Interviewer: How does a binder grip a helical surface where leucines and isoleucines lie among glutamines, so that covering the greasy side chains also means accommodating polar ones?

Designer: That is the problem posed by this site on the bacteriophage SP-beta YorD domain-containing protein from Weissella coleopterorum. All structures and outcomes here are computed predictions, not laboratory measurements.

Interviewer: The target sequence is: MHYLYDKVTKEYTGMTSLQPNDEYYTQSKPFDPDMNMSQFISIYRPETDDWRDWDKTEYLKWLDSQKPTQDQMTQAQMMFSIAQLTKQVKEQGVLIEKQNKIIDELKGDKDVSNN

The starting minibinder, 77 residues long, is: SKEELLKKIKELRKTGIEYVETAKELIKEVLEAHEADPSDTEKINKLLDKINKSGKTLDKLREEQKKNIKEVEKFLS

The predicted pose of the binder on its target:
Amino acid sequence: MHYLYDKVTKEYTGMTSLQPNDEYYTQSKPFDPDMNMSQFISIYRPETDDWRDWDKTEYLKWLDSQKPTQDQMTQAQMMFSIAQLTKQVKEQGVLIEKQNKIIDELKGDKDVSNN
Amino acid sequence: SKEELLKKIKELRKTGIEYVETAKELIKEVLEAHEADPSDTEKINKLLDKINKSGKTLDKLREEQKKNIKEVEKFLS
Repeated sequence: MHYLYDKVTKEYTGMTSLQPNDEYYTQSKPFDPDMNMSQFISIYRPETDDWRDWDKTEYLKWLDSQKPTQDQMTQAQMMFSIAQLTKQVKEQGVLIEKQNKIIDELKGDKDVSNN
Repeated sequence: SKEELLKKIKELRKTGIEYVETAKELIKEVLEAHEADPSDTEKINKLLDKINKSGKTLDKLREEQKKNIKEVEKFLS
């Protein structure tokens, strides 16, 4: 019997007697693979090849306490933000060059030393 | 006077330079956060704090720039 788990979260996702192909699995049985999944969650520990069973409410509290405080920045939002910032950097660069020219003109209004 | 106009243009340029520098830092911080190991919670938290600070600085500089541009436009009108 193969007991499946999610690659990232290590959460128990099911069991099969068939050889898994592209799935993460173990031969180690969760505490009770037929238990009420609405109340409990089992987390696989690869280091010890065993499972930790959590009350689902306590697990969700623990997960929330582990998450870094993060504005809701998805990968798409990050790439959009970089594109917007890059555009603004370019536009500011153009403005700075215009300002340099104005500054040079105002400074260059100095004495002409001849005659 | 040319002296007052020169002073205001230099202030506008200074704000623009600070904007560019802060925006480049923010881009680096966002890229670092994207590439960071998701399990390295301490590093991710530090990057998120830097991102938030850099974003607030850009908002402040944008408002300062808008104000300074209006002042220059008044001077030239």

What happens with the binder mutations L6R, A23L and N45G?

Designer: Computed binding goes down. Binder Leu6 originally rests against target Ile103 and Leu106, and arginine may suit that nonpolar patch poorly. The variant has no reliable pose, however, so its contacts are unknown. The starting design remains the parent, the best so far, on which new variants are built.

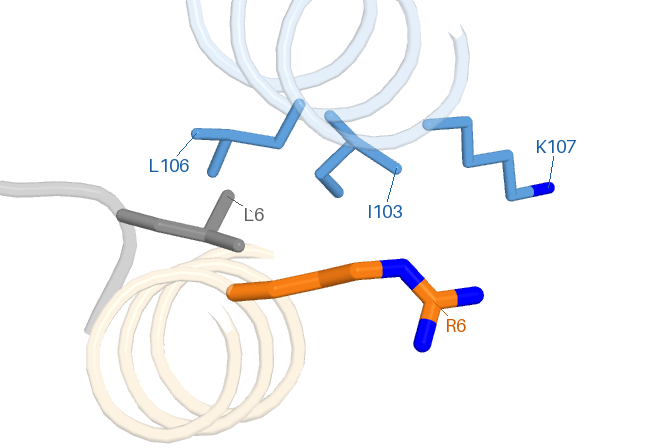
L6R near target Ile103, Leu106 and Lys107, with the old side chain gray, the new one orange and target residues blue. These views use one predicted model apiece and draw its polar contacts as dashes; the text follows the consensus of the predictions, so the two can differ.

Interviewer: What about K10Y, L12Y and T41D?

Designer: That variant is inferior by the score. Replacing binder Lys10 removes a positive charge near target Lys107, but also a side chain that lies against Ile103. The tyrosines may be too bulky, though no dependable structure shows this.

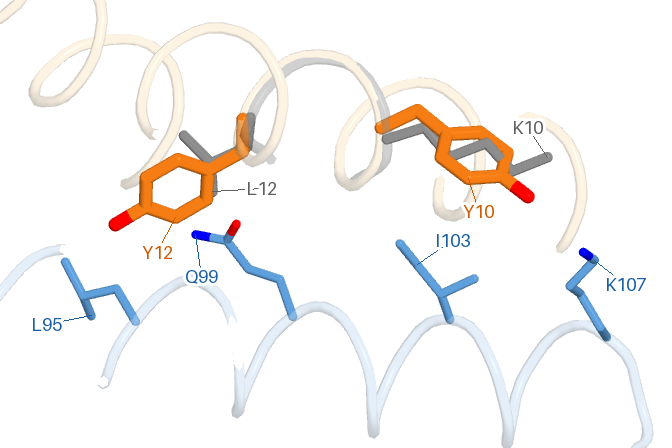
K10Y and L12Y beside target Leu95, Gln99, Ile103 and Lys107.

Interviewer: And I27R, V30I and T41V?

Designer: Predicted affinity is about unchanged, so the parent stays. Binder position 27 trades packing against target Leu85 for packing against Ile82 and a hydrogen bond to Thr86. Position 30 keeps target Ile82 but loses Met78. The gains and losses may cancel.

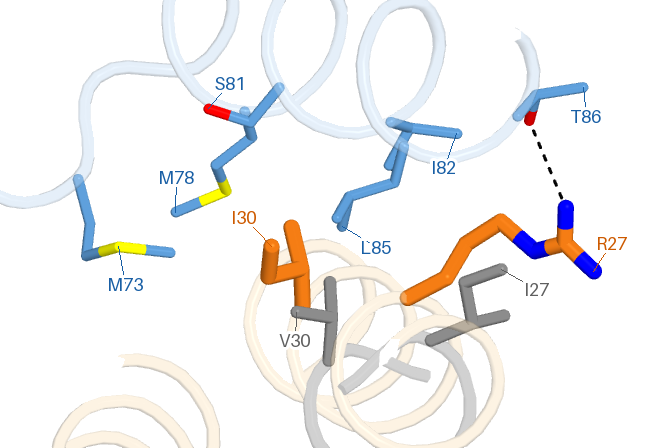
V30I and I27R with target Met78, Ile82, Leu85 and Thr86.

Interviewer: How do R13Y, Y19Q and L48M fare?

Designer: They come out far behind in the prediction, with no trustworthy pose. In the parent, binder Arg13 lies along target Gln99 and Ile103 and hydrogen-bonds to Asn100, while binder Tyr19 bonds to target Gln88. A rigid ring probably cannot copy arginine's flexible reach, but any of the three mutations could contribute.

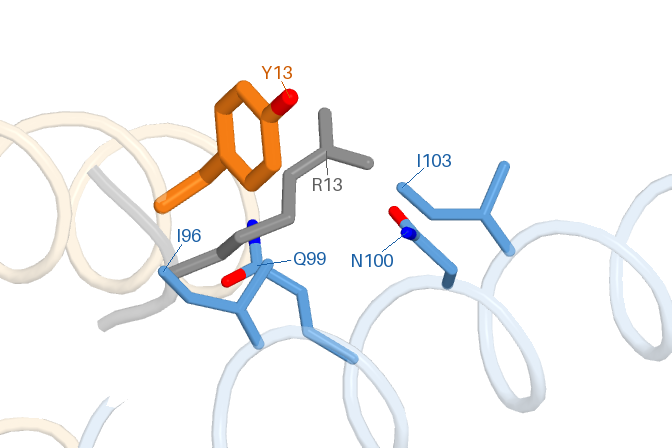
R13Y among target Ile96, Gln99, Asn100 and Ile103.

Interviewer: What do K2N, L5H and R62K do?

Designer: Predicted affinity increases, and this becomes the parent. Binder position 2 loses its salt bridge to target Asp109, and His5 only grazes target Leu106. Binder Lys62 preserves the hydrogen bond to target Gln88, and binder Leu76 gains packing against target Ile102. That gain may compensate, but the contacts do not clearly explain the improvement.

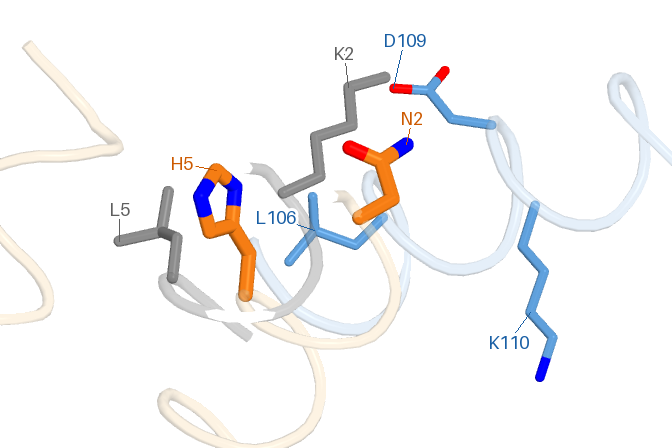
K2N and L5H near target Leu106, Asp109 and Lys110.

Interviewer: Suppose that parent takes L6A, R13K and K62R.

Designer: Together they are expected to hurt, and the binder's placement becomes uncertain. Alanine probably cannot cover target Ile103, Leu106 and Lys107 as binder Leu6 does, and lysine offers fewer hydrogen-bonding options than binder Arg13.

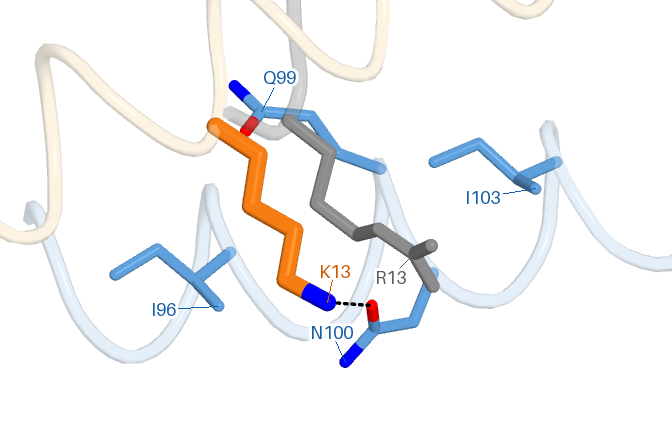
R13K with target Ile96, Gln99, Asn100 and Ile103.

Interviewer: What follows from Y19W, V20G and L31M?

Designer: Computed binding goes down sharply, and no credible pose emerges. The parent's Tyr19 and Val20 both touch target Gln92. Glycine removes a packing side chain and tends to weaken helices, while tryptophan needs extra room, so either could be costly.

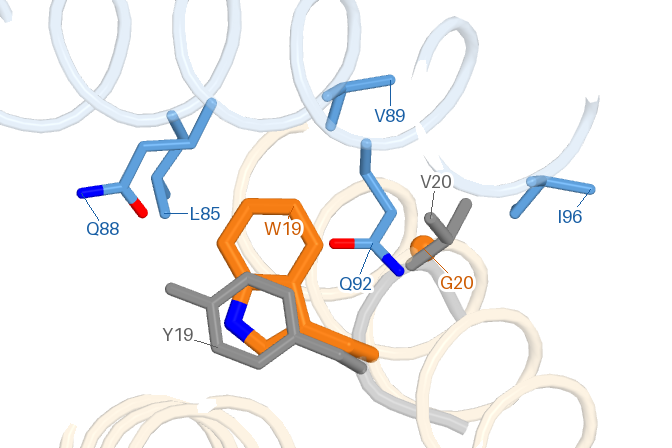
Y19W and V20G beside target Gln88, Val89 and Gln92.

Interviewer: And L6F, H34G and L76A?

Designer: The variant comes out behind in the prediction. Binder Phe6 retains target Ile103 and Leu106 but loses Lys107. Glycine gives up the histidine's packing against target Gln75 and Met78, and alanine no longer reaches target Ile102. Binder His5 gains target Leu106, apparently too little to offset thinner packing at both ends of the site.

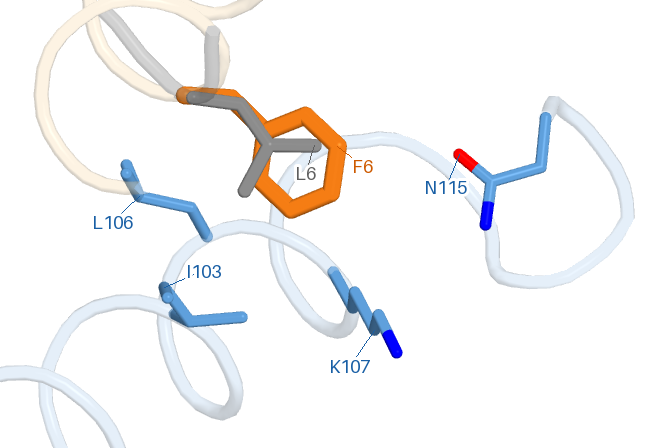
L6F near target Ile103, Leu106 and Lys107.

Interviewer: How about K10E, L26Y and L76F?

Designer: Predicted affinity decreases. The three positions keep their respective target partners, Ile103, Leu85 and Ile102, while the binder shifts and its Leu58 also meets target Leu85. Glutamate near target Lys107 looks attractive, but no salt bridge appears. The contacts leave this loss unexplained.

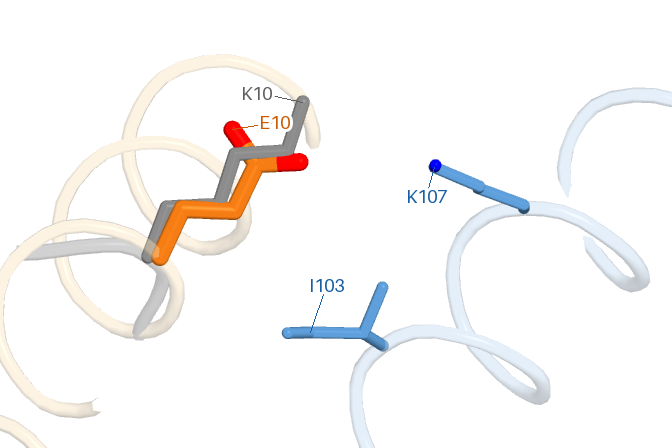
K10E with target Ile103 and Lys107, the old binder overlaid on the new pose.

Interviewer: What is the result of V20I, A23V and K62G?

Designer: It is inferior by the score. Binder Ile20 adds contact with target Val89, and binder Val23 presses against target Leu85 and Val89, which alanine only brushes. Glycine at 62, however, loses the hydrogen bond to target Gln88 and may loosen the binder's second helix. More packing does not guarantee a better prediction.

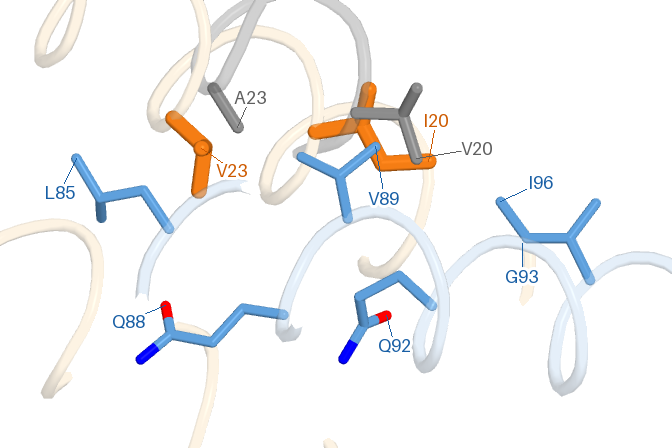
V20I and A23V among target Leu85, Val89 and Gln92.

Interviewer: Where do L6M, K10V and Q65Y land?

Designer: Far behind in the prediction, without a reliable pose. The parent's Gln65 hydrogen-bonds to target Gln92, a pairing that tyrosine may not reproduce. The other mutations alter two side chains resting on target Ile103, so the cause cannot be isolated.

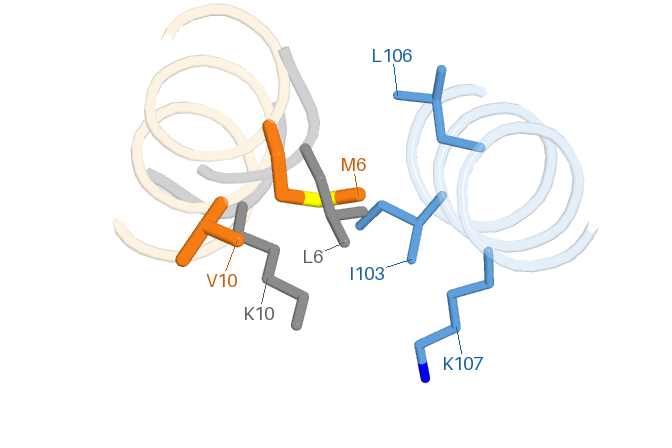
L6M and K10V near target Ile103, Leu106 and Lys107, the variant overlaid on the parent's pose.

Interviewer: What about I9Q, V30F and L31M?

Designer: Computed binding goes up, and all three carry forward. Binder Gln9 hydrogen-bonds to target Gln99 while still lying against Ile102 and Ile103, which plausibly suits this mixed surface. Binder Phe30 keeps target Met78 and Ile82, though Met31 only skims the latter. Elsewhere, binder Asn2 bonds to the backbone of target Leu106 and binder Ala23 meets target Leu85, while some other contacts with target Gln88 and Gln99 disappear.

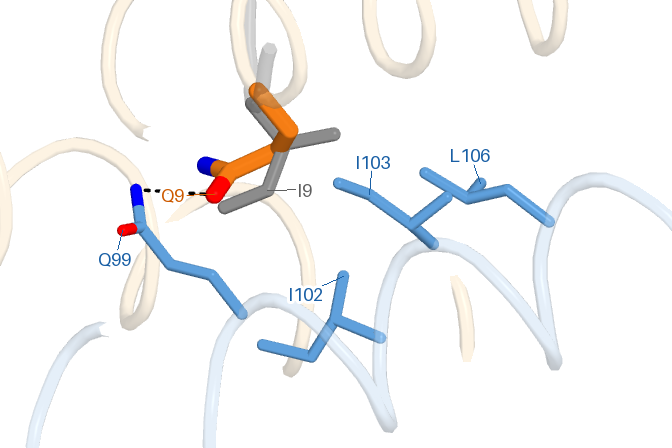
I9Q beside target Gln99, Ile102 and Ile103.

Interviewer: From there, what do R13F, M31Y and D59E do?

Designer: They are expected to hurt badly. Phenylalanine cannot make binder Arg13's side-chain hydrogen bond to target Asn100, and lengthening binder Asp59 may disturb its bond to target Gln88. With no convincing pose, the explanation remains an inference.

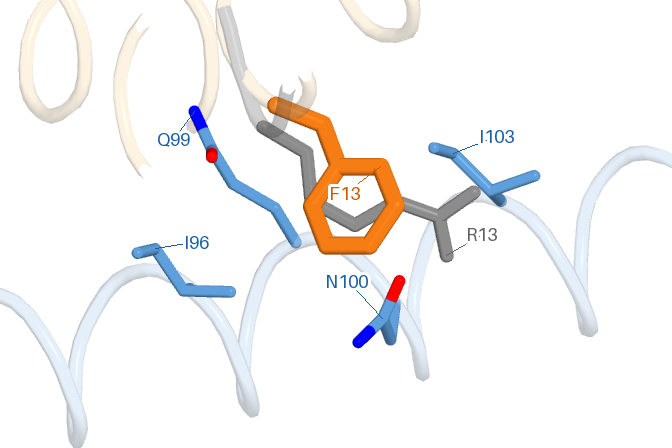
R13F among target Ile96, Gln99, Asn100 and Ile103.

Interviewer: And I17L, A23L and I27V?

Designer: Predicted affinity decreases steeply. The mutated positions still touch target Ile96 or Leu85, but packing is lost between binder Arg13, Lys24 and Leu48 and target Gln99, Val89 and Met78, respectively. Perhaps the larger residue at 23 pushes the helices apart, although all three side chains change shape.

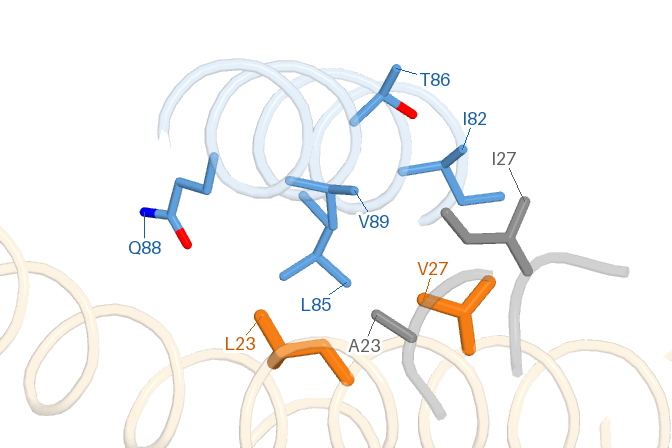
A23L and I27V near target Ile82, Leu85 and Val89.

Interviewer: How do Q9M, R13K and D59E compare with the parent?

Designer: They are inferior by the score. Binder Met9 reaches target Leu106 but forfeits the hydrogen bond to Gln99, and binder Glu59 loses the one to target Gln88. Binder Lys13 still bonds to target Asn100. The pose moves and other contacts are exchanged, so the missing polar links are only a possible cause.

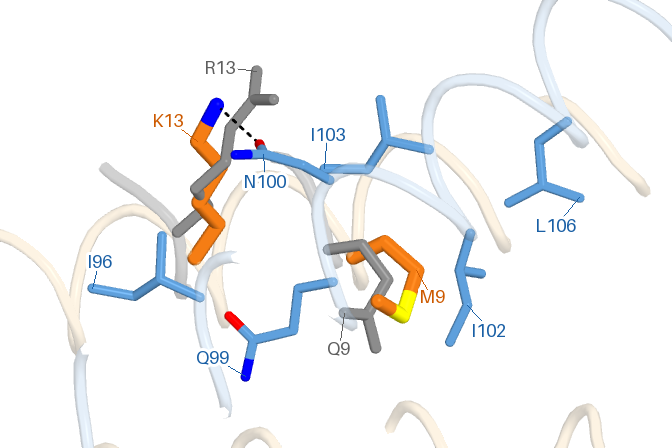
R13K and Q9M with target Gln99, Asn100, Ile103 and Leu106.

Interviewer: What happens with I27T, K62S and K66H?

Designer: Computed binding goes down a long way. In this parent, binder Lys62 forms a salt bridge with target Glu91 and leans on Leu95, whereas the short, neutral serine does neither. Binder Thr27 contacts target Ile82 instead of Leu85. The binder repositions, gaining some hydrogen bonds but losing those from its Asn2 and Gln9, which suggests disruption well beyond the mutations.

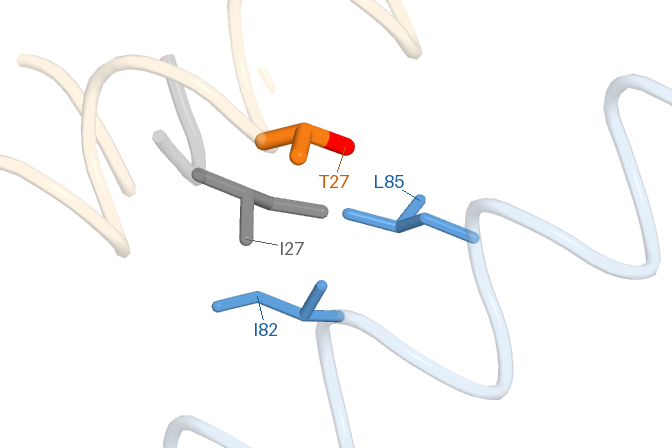
I27T beside target Ile82 and Leu85, the old binder overlaid on the new pose.

Interviewer: And N2K, F30V and T57S?

Designer: This variant is superior by the score and becomes the parent. Binder Lys2 keeps the hydrogen bond to target Leu106's backbone, and its longer chain also lies against target Leu106, Asp109 and Lys110. Valine at 30 retains phenylalanine's partners, and position 57 has no lasting contact either way. Binder Val20, Met31 and Thr41 gain packing, while Asn52 and Ser54 lose contacts. Lysine's reach may help, but its share cannot be separated.

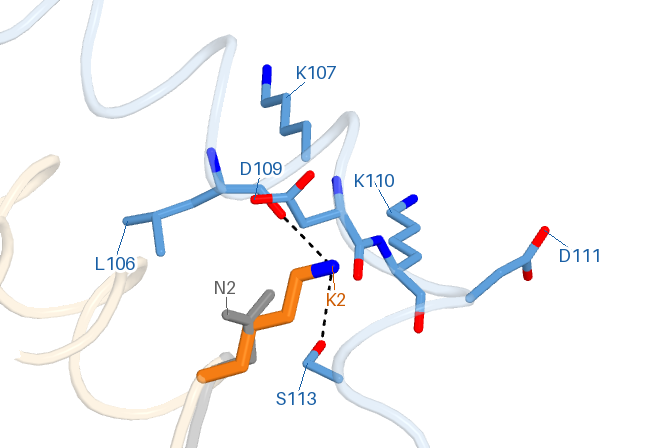
N2K near target Leu106, Asp109 and Lys110.

Interviewer: Which design is best overall?

Designer: That one, which comes out far ahead of the start in the prediction. It carries L5H, I9Q, L31M, T57S and R62K, with positions 2 and 30 back at their starting residues.

Its sequence is: SKEEHLKKQKELRKTGIEYVETAKELIKEVMEAHEADPSDTEKINKLLDKINKSGKSLDKLKEEQKKNIKEVEKFLS

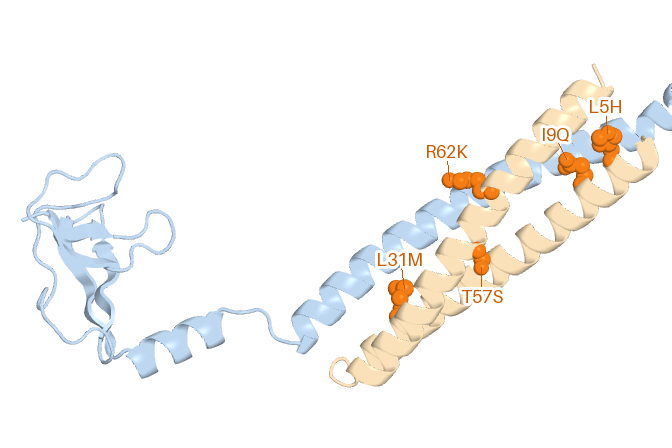
The whole final complex, with the target pale blue, the binder pale orange and side chains that differ from the start as orange spheres.

Interviewer: What does this target want from a binder?

Designer: The predictions favor two helices covering a long nonpolar stripe. On the binder's first helix, Leu6 covers target Ile103 and Leu106, while Val20, a small Ala23, Ile27 and a nonpolar residue at 30 cover the target from Met78 to Val89. On the second, binder Leu48 and Ile51 join that patch, and binder Ile69, Val72, Phe75 and Leu76 gather around target Ile102 and Leu106.

They also favor side chains that combine packing with a polar bond: binder Lys2 with target Leu106, Gln9 with target Gln99, Arg13 with target Asn100, Lys62 with target Glu91, and Gln65 with target Gln92 and Gln99. Binder Asp59 adds a hydrogen bond to target Gln88.

Because the mutations come in groups, the warnings are tentative. The predictions favor keeping Leu6 and Arg13, and avoiding rings at 13, extra bulk at 23, very short residues at 62, and glycine in place of a side chain that touches the target.